Target, a GntR-family transcriptional regulator from the Terrabacteria group: MIQISYKDSRPIHEQVEDGIRRLVVSGALVPGEQLPSVRELASTLAINPNTIARAYRELEMQGYVCKVAGKGSFVSEGVPDDHQRITDLRSAFDEIATELLYLGIDLAALKKQLDKLACAMGGEGQND

Starting antibody Fv: VH: EVQLQQSGAELVKPGASVKLSCTASGFNLAGLYVHWVKQRPEQGLEWIGRIDPEEGDTKYDPKFQGKATITADTSSNSAYLQLSSLTSEDTAVYYCSRDILTGPPYYWGQGTLVTVSA VL: DIQMTQSPSSLSASLGGKVTITCKASQDIDEHLAWYQHKPGKGPRLLIHYASSLQPGIPSRFSGSGSGRDYSFSISNLEPEDIATYYCLQHYDGYTFGGGTKLEIK

This is the structural model for those sequences.
């Protein structure tokens, strides 16, 4: 579920954006699934509707969400193709991995963690 | 295809326990609530409770506190409902469901009939 | 605990007619109200969420309205497939179904 913290350093709209993106990336929300209206989600989370609207617009610009006129917002059918996002994620990954290595986490442990993540994604709900 | 597949019908004796299963296919069960709902013959729908499968936290309607236990196993993409100390009042169809982001149950399993008979 | 009072408990109506069902909450639920159709042998079907928002694929002859504590649901141009039991559900704090309304076609 989406959790909002007023003690978090991230702006509230980024927390909403990150929460929805996580659900899409993990496969909890599926392609083509309808998202709540801005008003509905704002009421549920007890936050300003403009904050939700901004989060939805950012997710749309990034390709995770699409808006269908007169019908609302939906999880996008395709994988986002955003080279700048990928570049930024790679830089963040390098910083995190470097600090983990500095703190004494060995290379084999990091590789095992990546293998675990890759395995979970490969099991994309094909249970025949 | 998004599906919730429930375990088969159960015929059980009063005083026993039963454990029902609900397995998701086509989506990851973790991250959104899974609900259990009771439907008795000629009676209404009753919300039993829900679980966050990722965190394991649960919430129950007070009427089902002590009767029902909801668990989940994200590695098997499944949720479970255990009913204890069965009586004739527990004879019902039990549904599992996943909500939409704002909370009403949306995807539903086919239901599992539990019959409690001496 | 939020209680839901659904009225009436049963209805009988003619094909092509219109019916209206109401639900009253024990407190303001800020439109966190859903309407379900339930037929024997099948799982419930979500028709309307957030008081008035029609689910994709649901015919426009189904409608919902209301705010605060008072909500209503209508079916116009009744068809034989509409024979079912209908439930409201609040999901503002916890989850509570209304008592249900059994619809019959005479």
């Amino acid at each position: 579920m989406i959790q909002i913290s007023y003690k978090d350093s991230r702006p509230i709209h980024e927390q909403v954006e990150d929460g929805i993106r996580r659900l899409v990336v993990s496969g909890a929300l599926v392609p083509g699934e309808q998202l709540p209206s801005v008003r509905e989600l704002a009421s549920t989370l007890a936050i300003n509707p403009n904050t939700i609207a901004r989060a939805y617009r950012e997710l749309e610009m990034q390709g995770y969400v699409c808006k269908v006129a007169g019908k609302g917002s939906f999880v996008s059918e395709g994988v986002p193709d955003d080279h700048q996002r990928i570049t930024d994620l790679r830089s963040a990954f390098d910083e995190i991995a470097t600090e983990l290595l500095y703190l004494g986490i060995d290379l084999a442990a990091l590789k095992k963690q990546l293998d675990k993540l890759a395995c979970a994604m490969g099991g994309e709900g094909q249970n025949d | 295809e998004v599906q919730l597949q429930q375990s088969g019908a159960e015929l059980v004796k009063p005083g026993a326990s039963v454990k029902l299963s609900c397995t998701a296919s086509g989506f990851n069960l973790a991250g959104l609530y899974v609900h259990w709902v009771k439907q008795r013959p000629e009676q209404g729908l009753e919300w039993i409770g829900r679980i966050d499968p990722e965190e394991g936290d649960t919430k129950y309607d007070p009427k089902f506190q002590g009767k029902a236990t909801i668990t989940a196993d994200t590695s098997s993409n499944s949720a479970y409902l255990q009913l204890s100390s069965l009586t004739s009042e527990d004879t019902a169809v039990y549904y599992c469901s996943r909500d939409i982001l704002t909370g009403p149950p949306y995807y539903w399993g086919q239901g599992t009939l539990v019959t409690v008979s001496a | 605990d939020i209680q839901m009072t659904q009225s009436p408990s049963s209805l009988s109506a003619s094909l092509g007619g219109k019916v209206t069902i109401t639900c009253k909450a024990s407190q303001d639920i800020d439109e966190h109200l859903a309407w379900y159709q339930h037929k024997p042998g099948k799982g419930p079907r979500l028709l309307i969420h957030y008081a008035s928002s029609l689910q994709p694929g649901i015919p426009s002859r189904f409608s919902g309205s209301g705010s605060g504590r008072d909500y209503s649901f209508s079916i116009s141009n009744l068809e034989p497939e509409d024979i079912a039991t209908y439930y409201c559900l609040q999901h503002y704090d916890g989850y509570t179904f209304g008592g249900g309304t059994k619809l019959e076609i005479k």

The site includes the target's N-terminus (M1 to Q3), helical residues from I20 to S26, the loop from G27 to P36, and a helix bearing R39, E40, L41, S43 and T44. Numbering is sequential along each chain, and antibody residues are marked heavy-chain or light-chain. All structures and binding effects here come from computation, not experiment. Each variant is compared with the reference, the best design so far.

## Variant 1

What follows from L to T at heavy-chain position 101 and Y to P at light-chain position 50?

Prediction: Binding is about unchanged. The pose shifts: heavy-chain 101, in CDR-H3, leaves target I2 and P36 for T44, while light-chain 50, in CDR-L2, keeps E40 and trades R39 for S43. New heavy-chain contacts with the target's N-terminus may offset losses at V30, L41 and S43.

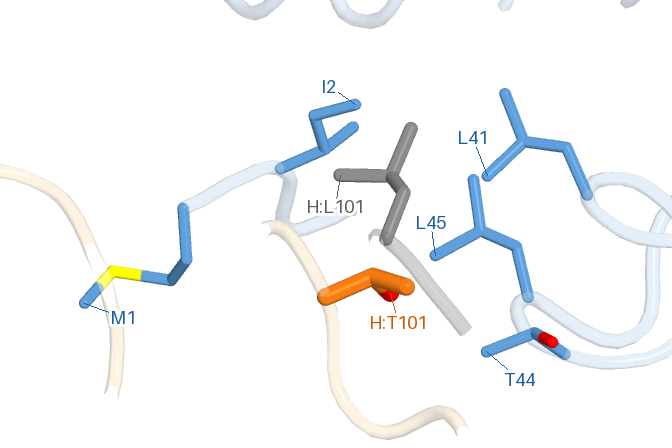
Heavy-chain L to T at 101 near target I2, L41 and T44, with the old binder laid onto the new pose (old side chain gray, new orange, target blue). In every panel, a dashed line is a polar contact in that particular model; only those that persist from model to model count as bonds in the text.

## Variant 2

How does L to I at heavy-chain position 32 affect binding?

Prediction: It makes little difference. Both residues rest against target A28, suggesting that this CDR-H1 position accepts either hydrophobic shape. The starting design remains the reference.

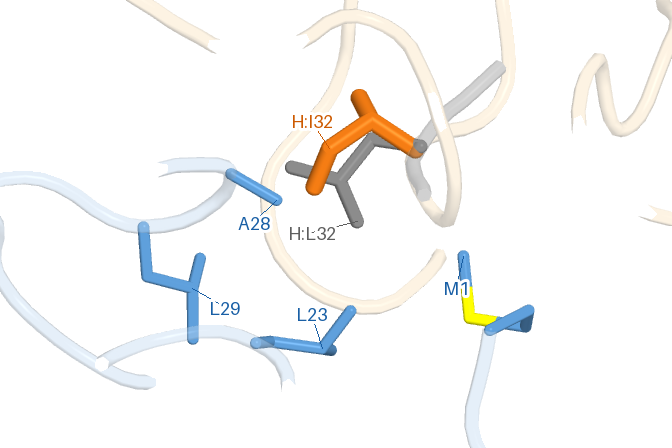
Heavy-chain L to I at 32, beside target L23, A28 and L29.

## Variant 3

What about L to N at heavy-chain position 101 with H to Y at light-chain position 32?

Prediction: This variant binds much more weakly and has no reliable pose. In the reference, the leucine lies against target I2 and P36, while the CDR-L1 histidine contacts S43 and hydrogen-bonds to T44. A polar amide may suit the nonpolar patch poorly, or tyrosine may crowd the helix; the pair cannot separate these effects.

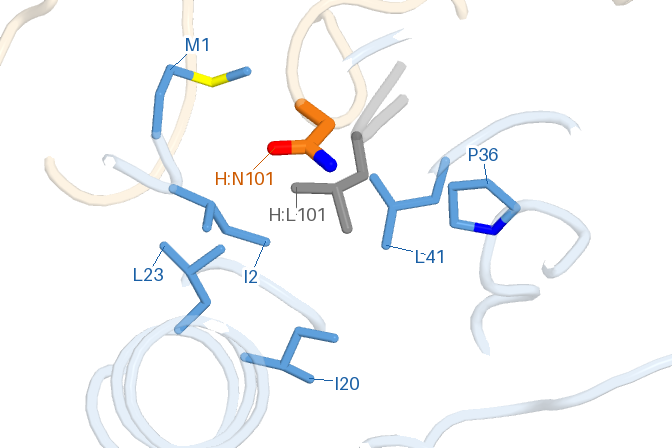
Heavy-chain L to N at 101, laid onto the earlier pose near target I2, P36 and L41.

## Variant 4

What does G to K at heavy-chain position 31 do?

Prediction: Binding weakens sharply, and the model finds no dependable pose. This CDR-H1 glycine makes a backbone-to-backbone hydrogen bond with target M1. Such a close approach may leave no room for a side chain, or may need a backbone conformation that favors glycine.

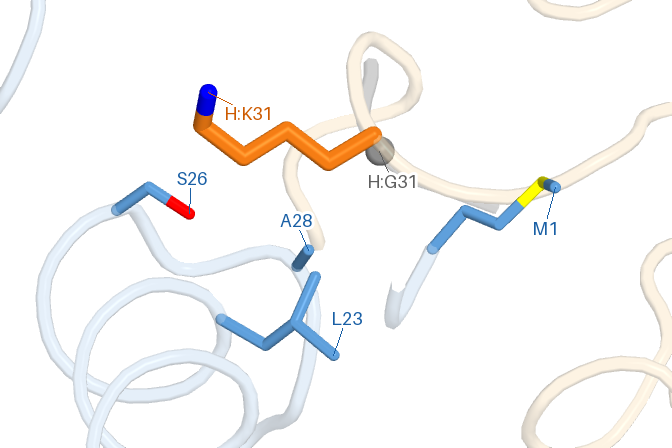
Heavy-chain G to K at 31, near target M1, S26 and A28.

## Variant 5

How does E to S at heavy-chain position 54 fare alongside Y to R at light-chain position 50?

Prediction: The pair binds more weakly, with an uncertain pose. Serine cannot reproduce the CDR-H2 glutamate's salt bridge to target R22. Arginine replaces a ring lying against R39 and E40, and might be repelled by R39. Either substitution could be responsible.

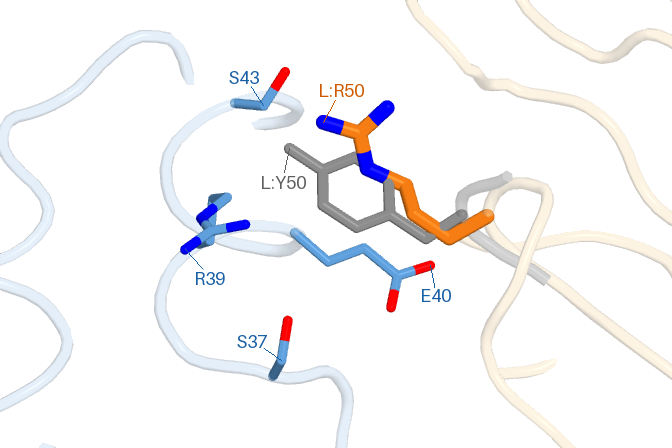
Light-chain Y to R at 50, near target R39 and E40.

## Variant 6

What happens with Y to H at light-chain position 50?

Prediction: Affinity stays about level. Histidine still lies against target E40 and hydrogen-bonds to R39, where tyrosine simply packed. Contacts with V30, L41 and T44 are lost elsewhere, perhaps cancelling any benefit.

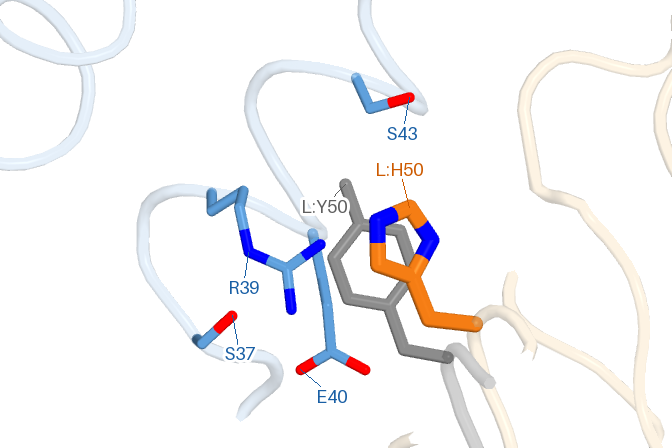
Light-chain Y to H at 50, beside target R39, E40 and S43.

## Variant 7

What results from G to E at heavy-chain position 26 and R to K at heavy-chain position 98?

Prediction: Much weaker binding is expected, and no trustworthy pose emerges. The glycine only grazes target V30, but the CDR-H3 arginine forms a salt bridge with E33 and a hydrogen bond to the A28 backbone. Lysine keeps the charge yet lacks the forked group that could serve both partners. The glutamate may also disturb CDR-H1.

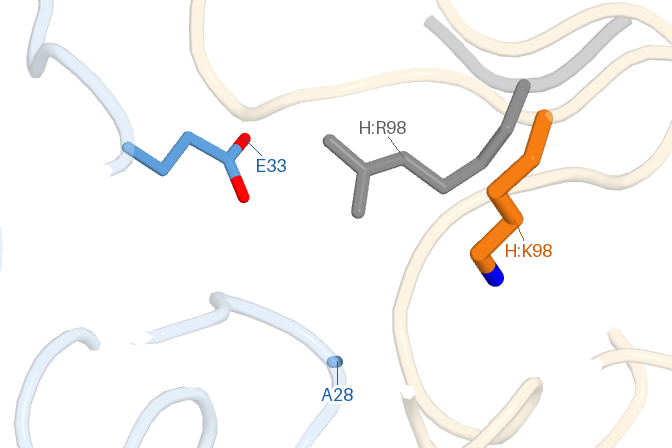
Heavy-chain R to K at 98, with target A28 and E33.

## Variant 8

How does G to S at heavy-chain position 31 compare with the reference?

Prediction: It binds far more weakly, without a settled pose. Since small serine and long lysine both give large losses, the backbone bond to target M1 probably depends on glycine's compactness or flexibility.

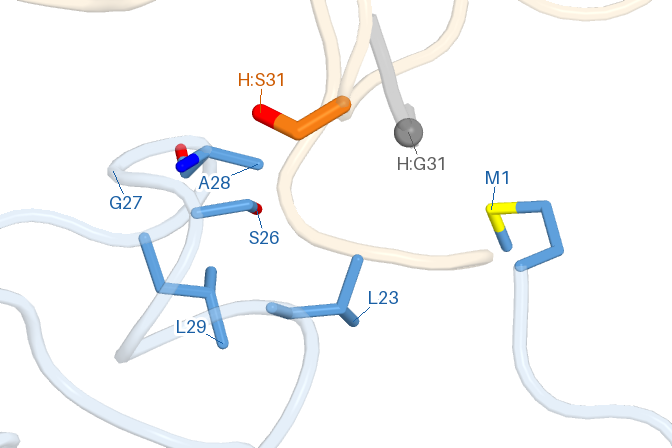
Heavy-chain G to S at 31, laid onto the earlier pose near target M1, S26 and A28.

## Variant 9

What comes of Y to R at heavy-chain position 33 plus L to D at heavy-chain position 101?

Prediction: Binding drops steeply, and the pose is unresolved. The CDR-H1 tyrosine covers target M1 in the reference, and the leucine meets I2 and P36. Both become charged. Burying aspartate against nonpolar residues is plausibly costly, though its effect is not isolated.

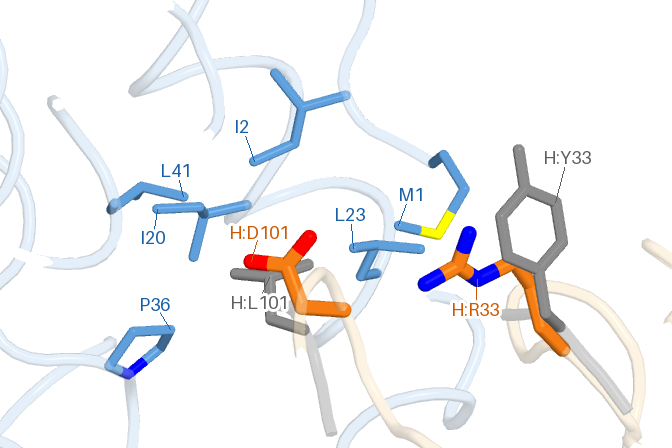
Heavy-chain L to D at 101 and Y to R at 33, laid onto the earlier pose near target M1, I2 and P36.

## Variant 10

What is the effect of P to T at heavy-chain position 104 with D to S at light-chain position 93?

Prediction: This variant binds more tightly and becomes the reference. Neither position, in CDR-H3 and CDR-L3 respectively, has a lasting target contact before or after. Heavy-chain L101 gains target I20, while heavy-chain L32 loses A28 and light-chain H32 loses S43 and T44. The loops may settle differently, but the contacts do not clearly explain the gain, and neither substitution can be credited alone.

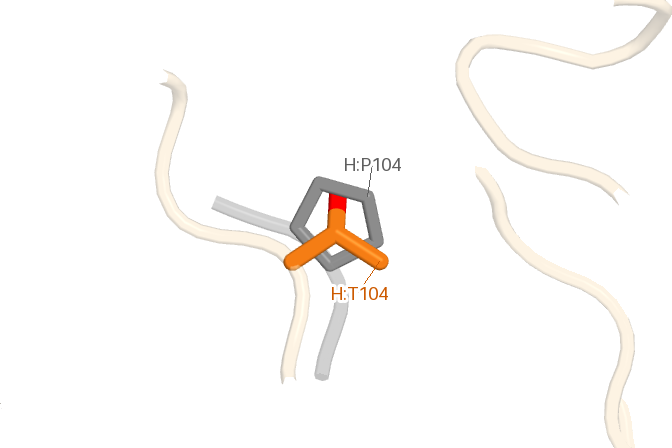
Heavy-chain P to T at 104, with no target residue close enough to draw.

## Variant 11

Does H to S at light-chain position 49 change binding?

Prediction: Not appreciably. Serine preserves this framework position's hydrogen bond to target E40, so a small polar group appears sufficient. Light-chain H32 gains a bond to S43, while heavy-chain L101 loses I20. The reference stands.

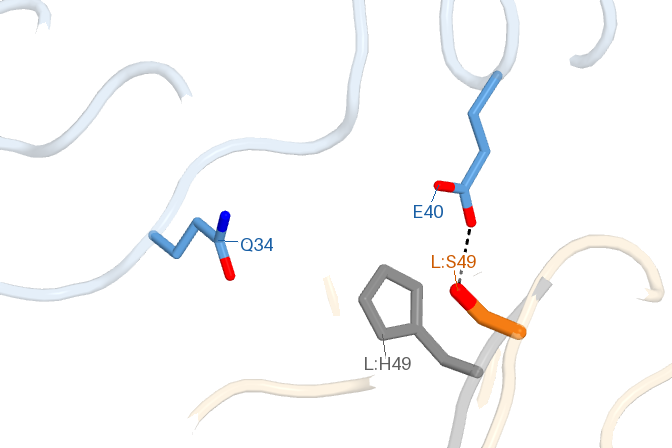
Light-chain H to S at 49, near target Q34 and E40.

## Variant 12

What does Y to I at heavy-chain position 107 bring?

Prediction: Binding tightens, and the substitution joins the reference. The CDR-H3 tyrosine only brushes target V30 and E33, and isoleucine has no persistent contact. Neighboring heavy-chain Y106 now lies against E33, so the benefit may come indirectly from repositioning that ring.

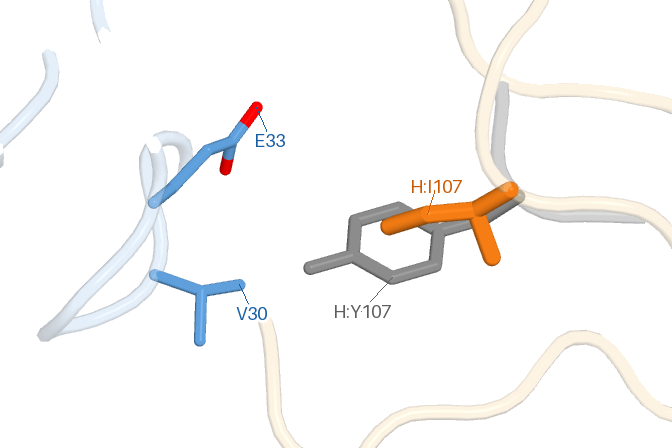
Heavy-chain Y to I at 107, near target V30 and E33.

## Variant 13

How does N to D at heavy-chain position 28 play out?

Prediction: The variant binds more weakly. This CDR-H1 residue keeps its packing and backbone bond with target G27 but loses its hydrogen bond to the S26 backbone. The likely reason is that asparagine's amide can donate to a carbonyl oxygen, whereas aspartate's carboxylate cannot.

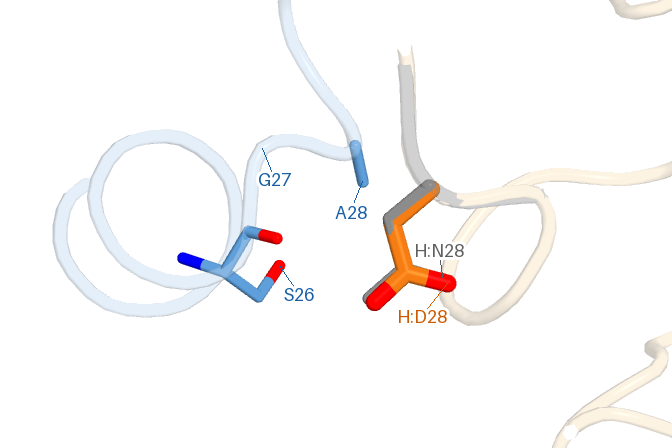
Heavy-chain N to D at 28, beside target S26, G27 and A28.

## Variant 14

What about A to Y at heavy-chain position 30 with Y to W at heavy-chain position 33?

Prediction: Binding is comparable, and the reference is retained. Position 30 still only skims target A28, and tryptophan covers M1 as tyrosine does. The extra aromatic bulk seems to find no useful new surface.

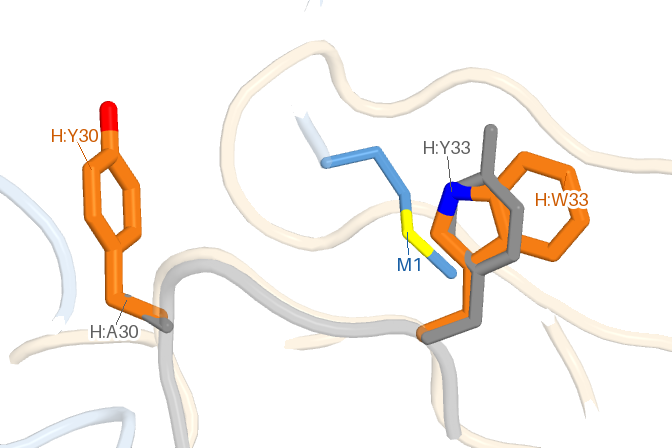
Heavy-chain Y to W at 33 and A to Y at 30, with target M1.

## Variant 15

What follows from Y to D at light-chain position 50?

Prediction: Weaker binding results. Aspartate gives up tyrosine's contact with target R39 and sits close to E40, where the like charges probably repel. Heavy-chain T102 loses its hydrogen bond to E40, and a new one from light-chain S53 apparently does not compensate.

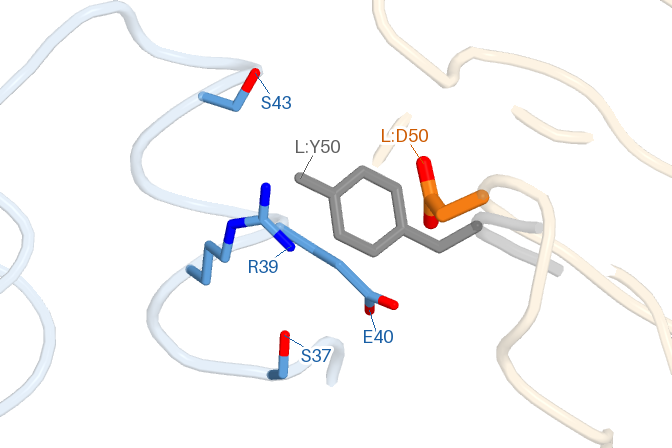
Light-chain Y to D at 50, beside target R39 and E40.

## Variant 16

How do Y to K at heavy-chain position 33 and L to I at heavy-chain position 101 fare together?

Prediction: Affinity holds roughly steady, leaving the reference in place. Lysine still lies against target M1, presumably through its aliphatic stem. Isoleucine keeps I2 and P36 and exchanges I20 and L41 for L23 and L29, staying within the hydrophobic patch.

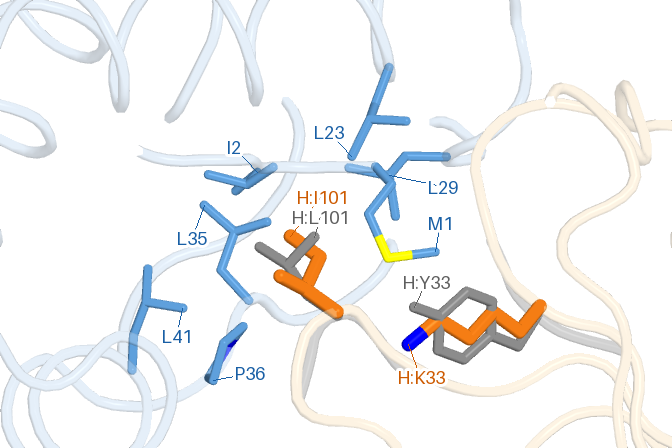
Heavy-chain L to I at 101 and Y to K at 33, near target M1, I2, L23, L29 and P36.

## What this target wants

The best design is variant 12, carrying P to T at heavy-chain position 104, Y to I at heavy-chain position 107 and D to S at light-chain position 93. It is predicted to bind far more tightly than the start, with moderate confidence in the modelled interface.

Its sequence: VH: EVQLQQSGAELVKPGASVKLSCTASGFNLAGLYVHWVKQRPEQGLEWIGRIDPEEGDTKYDPKFQGKATITADTSSNSAYLQLSSLTSEDTAVYYCSRDILTGTPYIWGQGTLVTVSA VL: DIQMTQSPSSLSASLGGKVTITCKASQDIDEHLAWYQHKPGKGPRLLIHYASSLQPGIPSRFSGSGSGRDYSFSISNLEPEDIATYYCLQHYSGYTFGGGTKLEIK

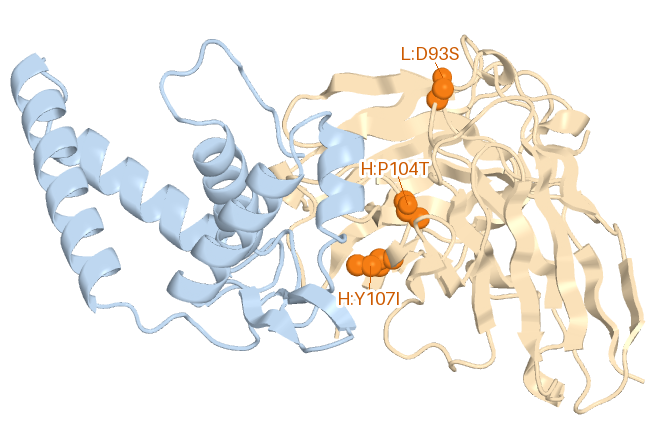
The final complex, with the target pale blue, the binder pale orange and side chains that differ from the start as orange spheres.

Against the target's N-terminus and following loop, the predictions favor heavy-chain glycine at 31 and a donor such as asparagine at 28. Heavy-chain R98, linking target A28 and E33, is worth keeping, although its replacement appears only in a pair. Heavy-chain 101 suits leucine or isoleucine against target I2 and P36, while heavy-chain 33 accepts aromatic or long side chains over M1.

Around target E40, the predictions favor uncharged partners: heavy-chain T102, histidine or serine at light-chain 49, and tyrosine or histidine at light-chain 50. Light-chain E31 pairs with target R39.

They disfavor lysine or serine at heavy-chain 31, aspartate at heavy-chain 28 or light-chain 50, and, on paired evidence only, asparagine or aspartate at heavy-chain 101. The predicted gains come from preserving the central contacts while changing CDR-H3 and CDR-L3 residues that have little or no direct contact with the target.